Client: The target is the ribosomal silencing factor RsfS from Chloroflexota. What is its site like?

Consultant: It spans strands, helices and loops, mixing aromatic and aliphatic side chains with polar and charged ones.

Client: Here is the target sequence: MFIFVQNKEIILDTGKIARLIVDIAADKKAVDIVLLDIGKVTTLADYFVICEGNSDRQIKSIDEGIRKGLKEKDVKMLYHEGIAKSGWVLIDYGDIIVHIFSPEKREYYQLEALWRDATTLLKML

And the starting design, a two-helix minibinder of 72 residues: MSEEEREEYEDQLEEAKHDLSYLLRLIADMFNMVEEAESEEEAEEVVEKQEPKVGKFMNIFLEKVEEAIESQ

Consultant: Every structure here is predicted, and every verdict on binding is computed from those models rather than measured. Each mutant is compared with the parent sequence, the best design up to that point.

Client: Take Y22F+D29E, in helix 1. The binder's Tyr22 lies against the target's Trp88, Leu90, His99, Leu111 and Trp115, while Asp29 hydrogen-bonds to Thr42 and Thr43 in a target loop.

Consultant: The prediction puts it about level, so the parent sequence stays. Phe22 keeps the same neighbours, suggesting that the ring matters more than the hydroxyl. Glu29 holds Thr42 but lets go of Thr43.

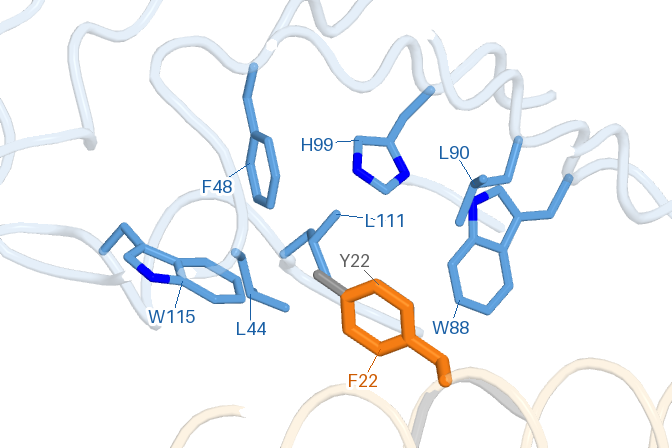
Y22F near target Trp88, His99 and Trp115, with the old side chain gray, the new one orange and target residues blue. Here and below, any dashes link polar atoms that lie close in one sampled model; the description keeps to bonds found in a majority of the models.

Client: What about D19E? Asp19, in helix 1, touches and hydrogen-bonds to the target's Tyr109.

Consultant: It roughly ties and is not kept. Glu19 makes the same contacts, so either acid seems able to reach, though the binder's Lys64 loses its own bond to Tyr109.

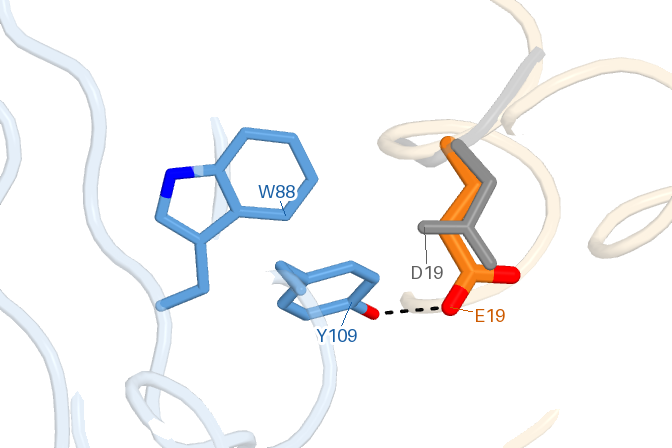
D19E beside target Trp88 and Tyr109.

Client: And E7D+E15P+Y22L? In the binder, Glu7 has no lasting partner, Glu15 forms a salt bridge with target Lys105, and Tyr22 sits in the hydrophobic patch around target Trp88.

Consultant: This mutant comes out far behind in the prediction, with no reliable placement on the target. Proline may disrupt helix 1, and leucine may fill the patch poorly, but the effects cannot be separated.

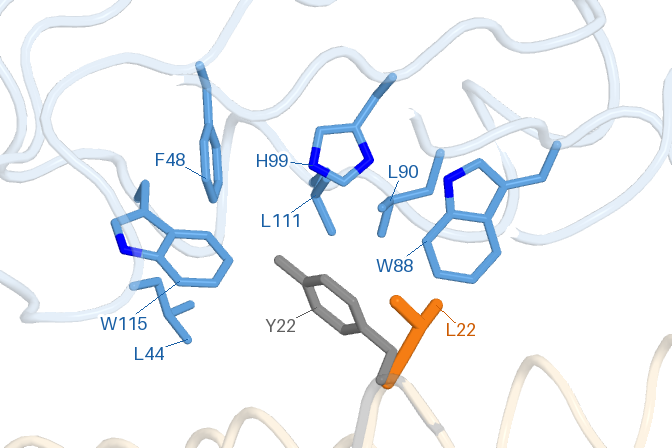
Y22L overlaid on the parent's pose, among target Trp88, Leu90 and Leu111.

Client: How does E15F+Q50R do? Glu15 pairs with target Lys105, and Gln50, in helix 2, only grazes target Val41.

Consultant: It falls far behind, and its docking is uncertain. Losing the salt bridge is a plausible cause, although the new arginine could also contribute.

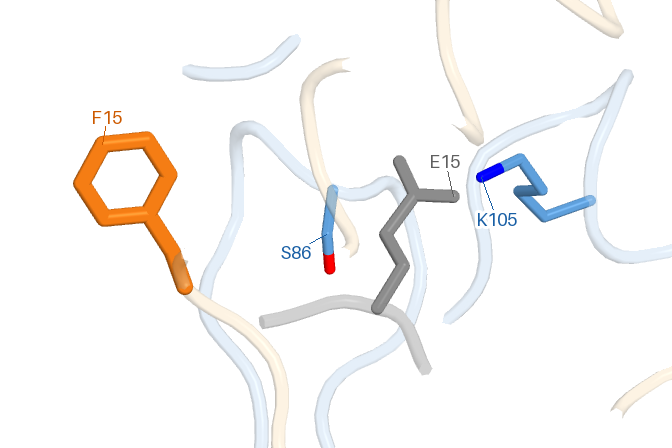
E15F overlaid on the parent's pose, near target Ser86 and Lys105.

Client: Consider D29H+K49N. Asp29 holds the target loop from Thr42 to Leu44, while Lys49 brushes target Asp117.

Consultant: The prediction leaves it far behind, without a settled binding position. A histidine ring may be too bulky against that loop, but this substitution is not tested alone.

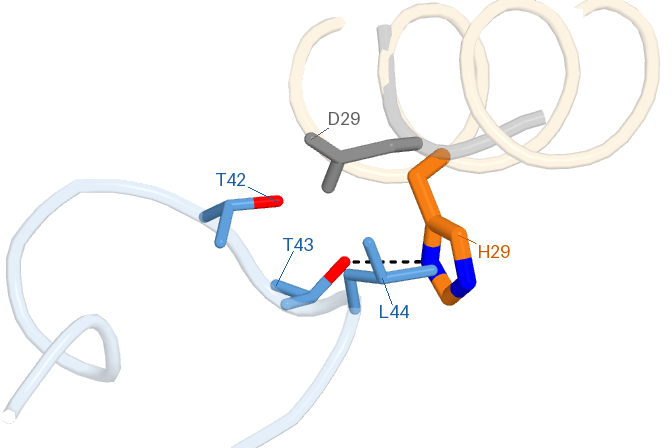
D29H beside target Thr42, Thr43 and Leu44.

Client: What of H18Y+F57V? His18 rests on target Glu81 and Trp88. From helix 2, Phe57 meets target Trp88, Tyr109, Leu111 and Leu114.

Consultant: It trails by a wide margin, and no dependable complex emerges. Valine probably leaves a gap where the phenyl ring sits, and tyrosine may crowd position 18.

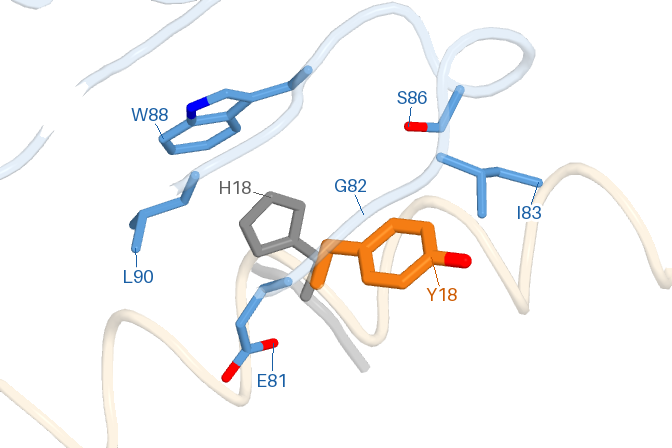
H18Y near target Glu81, Trp88 and Leu90.

Client: Next is R25S+K49H+I60V. Arg25 forms salt bridges with target Glu81 and Asp92, Lys49 skims target Asp117, and Ile60 leans on target Tyr108 and Tyr109.

Consultant: This one lands far behind, with no clear docking. Removing the positive charge beside those acids is my main suspect, though the other substitutions may share the blame.

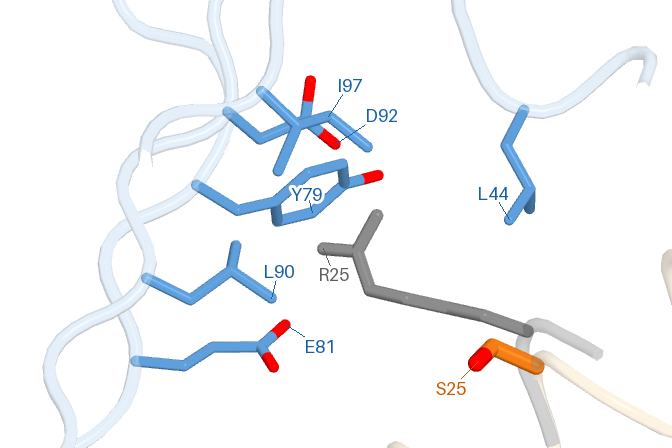
R25S overlaid on the parent's pose, near target Glu81 and Asp92.

Client: And D29E+I60Y? Asp29 bonds to the target's threonine loop, and Ile60 contacts target Tyr108 and Tyr109.

Consultant: It comes out far behind and cannot be placed reliably. Since Glu29 is tolerated alongside Y22F, the likelier problem is a bulky Tyr60 crowding the target's tyrosines.

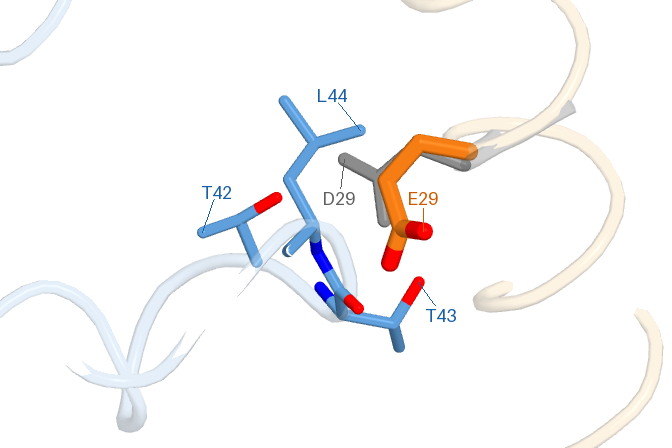
D29E overlaid on the parent's pose, beside target Thr42, Thr43 and Leu44.

Client: What does D29S do? Asp29 hydrogen-bonds to target Thr42 and Thr43, including the latter's backbone, and touches Leu44.

Consultant: It comes out ahead in the prediction and becomes the parent sequence. Ser29 keeps those hydrogen bonds, and the binder's Lys53 gains a salt bridge to target Asp117. A small, neutral hydroxyl may satisfy the loop without the cost of partly burying a charge.

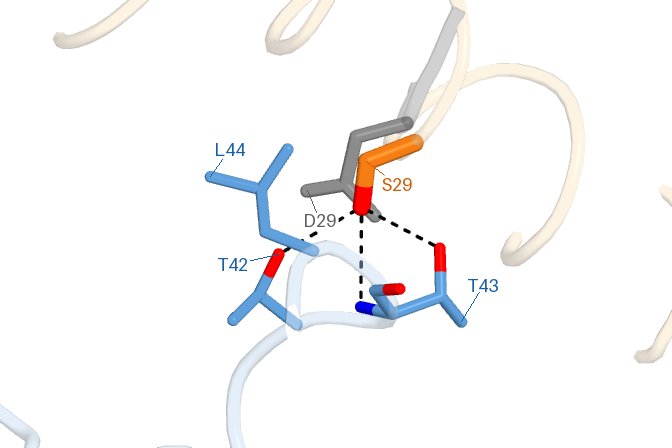
D29S beside target Thr42, Thr43 and Leu44.

Client: Then H18L+Q50Y? His18 lies on target Glu81 and Trp88, and Gln50 now bonds to the backbone of target Val41.

Consultant: The mutant moves ahead, and both substitutions join the parent sequence. Leu18 keeps the old neighbours and adds target Leu90, while Tyr50 hydrogen-bonds to target Thr42. Leucine plausibly suits the greasy strand surface better, but either substitution could supply the gain.

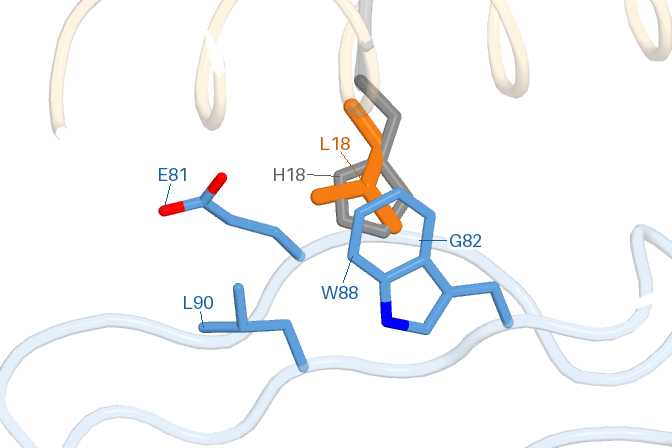
H18L among target Glu81, Gly82, Trp88 and Leu90.

Client: How about Y22W+S29G+Y50N? Tyr22 occupies the hydrophobic patch and now bonds to target Trp115. Ser29 and Tyr50 both bond to the threonine loop.

Consultant: It comes out behind and is dropped. Trp22 reaches further, to target Leu44 and Phe48, but Gly29 retains only a backbone bond to target Thr43, and Asn50 has no stable contact. The looser hold on the loop may outweigh the extra packing.

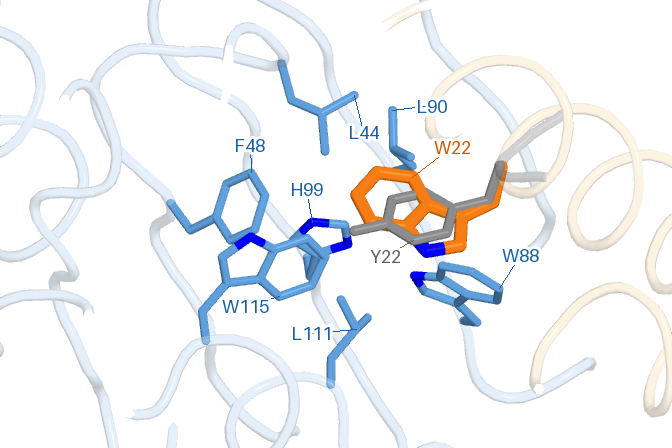
Y22W among target Leu44, Phe48, Trp88 and Trp115.

Client: And S71M? Ser71, at the end of helix 2, makes no persistent target contact.

Consultant: The prediction is essentially unchanged, and the parent sequence stands. Met71 finds no partner either, presumably because it lies too far from the site.

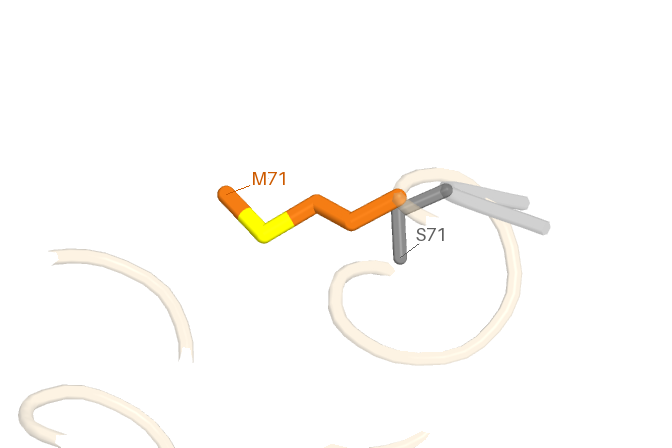
S71M, with no target residue close enough to draw.

Client: Take L18I+R25W. Leu18 covers target Glu81, Trp88 and Leu90, and Arg25 pairs with target Glu81 and Asp92.

Consultant: It drops far behind, with no trustworthy placement. Tryptophan cannot replace those salt bridges, which again suggests that the arginine matters, though branched isoleucine may also fit less well.

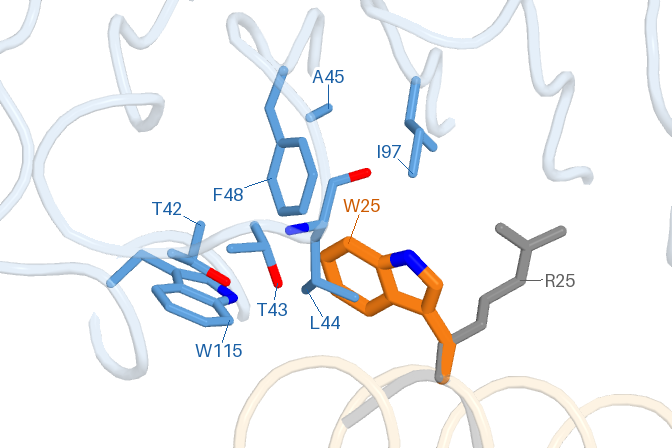
R25W overlaid on the parent's pose, near target Leu44, Phe48 and Ile97.

Client: What happens with E14M+Y22R+R25D? Glu14 touches target Ile83, Tyr22 fills the hydrophobic patch, and Arg25 bridges the two target acids.

Consultant: The prediction puts it far behind and leaves its position in doubt. Arg22 would bring a charge into a greasy site, and Asp25 would face like charges. Either could be enough.

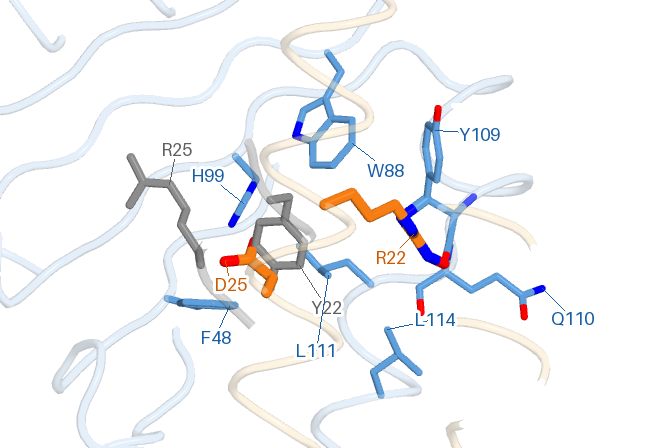
Y22R+R25D with target Phe48, Trp88, His99 and Leu111.

Client: What about N32R? Asn32, in helix 1, just grazes target Thr43.

Consultant: It finishes about even and is not adopted. Arg32 does settle against Thr43, but this peripheral contact appears to add little.

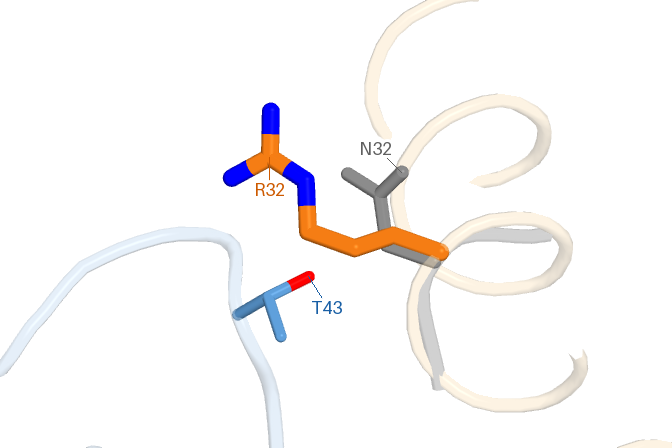
N32R beside target Thr43.

Client: And Y22F+K53M? Tyr22 hydrogen-bonds to target Trp115. Lys53, in helix 2, lies along target Leu114 and Trp115 and bonds to the Leu114 backbone.

Consultant: It comes out neither ahead nor behind, so the parent sequence remains. Both hydrogen bonds go, but Phe22 nestles against target Phe48, Trp88, Leu111 and Trp115, and Met53 still covers Leu114 and Trp115. Nonpolar contact seems to do most of the work at both positions.

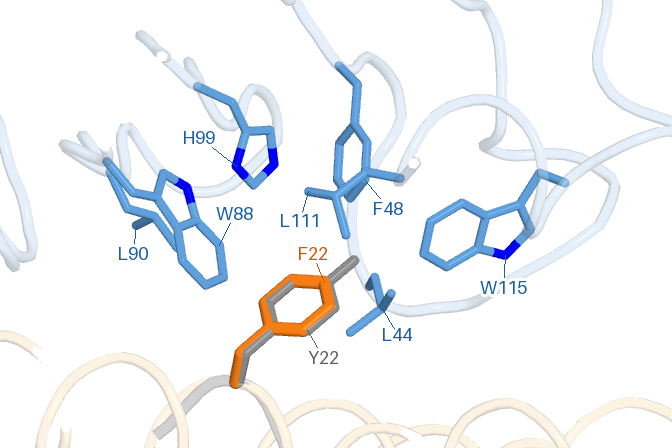
Y22F among target Phe48, Trp88, Leu111 and Trp115.

Client: How does L26Y fare? Leu26, in helix 1, rests against target Trp115.

Consultant: It comes out far behind in the prediction. Tyr26 keeps that contact, adds target Leu44 and hydrogen-bonds to Trp115, while the binder's Tyr22 loses its bond there. The contacts do not explain so large a drop; perhaps the ring is too big for the space.

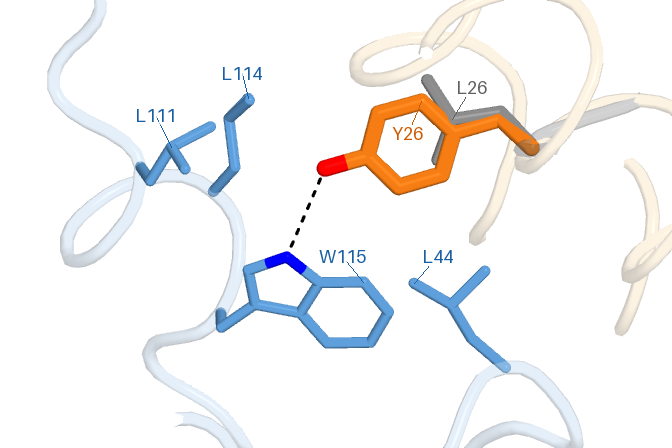
L26Y near target Leu44, Leu111, Leu114 and Trp115.

Client: Consider D11V+F31I+K64H. In helix 1, Asp11 forms a salt bridge with target Lys85, and Phe31 has no regular target contact. Lys64, in helix 2, bonds to target Tyr109.

Consultant: This mutant comes out ahead, and all three substitutions are kept. Val11 lies against target Lys85 and Ser86, Ile31 stays off the interface, and His64 both touches and hydrogen-bonds to target Tyr108. A snugger fit at the rim may be responsible, but no single substitution can take the credit.

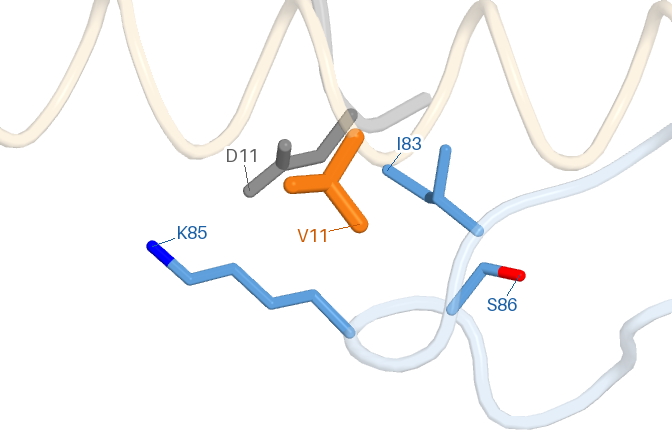
D11V near target Ile83, Lys85 and Ser86.

Client: What about F57N? Phe57 sits against target Trp88, Tyr109 and Leu111.

Consultant: It falls far behind. Asn57 merely brushes target Leu114, the binder's Tyr50 comes away from target Trp115, and His64 loses its bond to target Tyr108. A small polar side chain apparently cannot stand in for the ring on this hydrophobic surface.

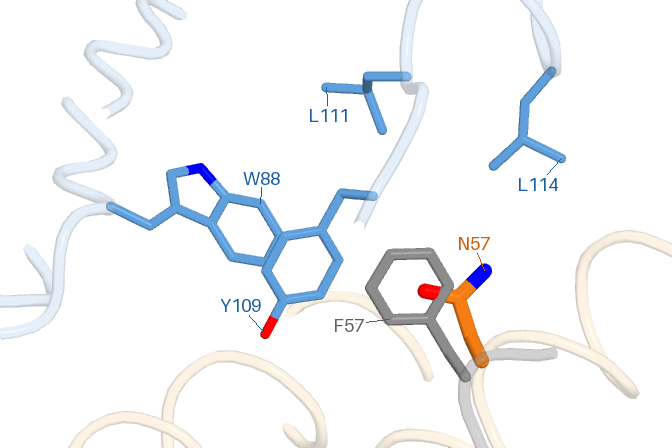
F57N among target Trp88, Tyr109, Leu111 and Leu114.

Client: Which design is best overall?

Consultant: The one carrying D11V+H18L+D29S+F31I+Q50Y+K64H. It comes out far ahead of the start in the prediction, with a confidently modelled interface. Its sequence is: MSEEEREEYEVQLEEAKLDLSYLLRLIASMINMVEEAESEEEAEEVVEKYEPKVGKFMNIFLEHVEEAIESQ

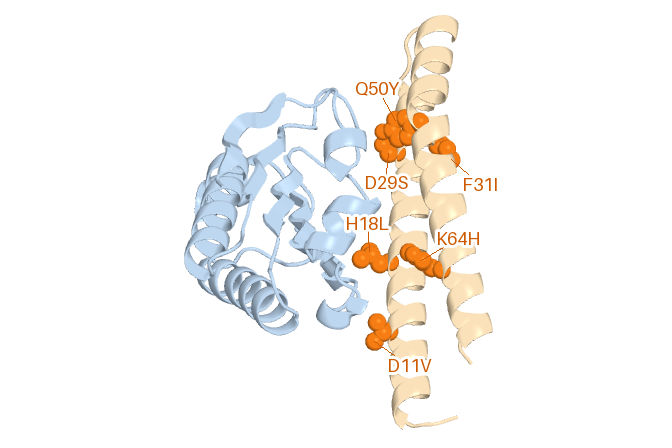
The whole final complex, with the target pale blue, the binder pale orange and side chains that differ from the start as orange spheres.

Client: So what does this target want from a binder?

Consultant: The predictions favor aromatic rings at binder positions 22 and 57, covering the patch around target Trp88 and Leu111. Tyrosine or phenylalanine serves at 22, and phenylalanine at 57. Around them, they favor aliphatic side chains of moderate size: Leu18, Leu26 and Ile60.

Among polar contacts, they favor Arg25 facing target Glu81 and Asp92, Glu15 facing target Lys105, either acid at 19 for target Tyr109, and a small serine at 29 for the threonine loop. The binder's Val11, Tyr50 and His64 fit the rim, though each arrives with other substitutions.

They disfavor a small polar residue at 57 and a tyrosine at 26, each shown on its own. With less certainty, because the substitutions come in groups, they also argue against losing the charges at 15 and 25, putting a charge at 22, placing bulky rings at 29 or 60, and interrupting helix 1 with proline.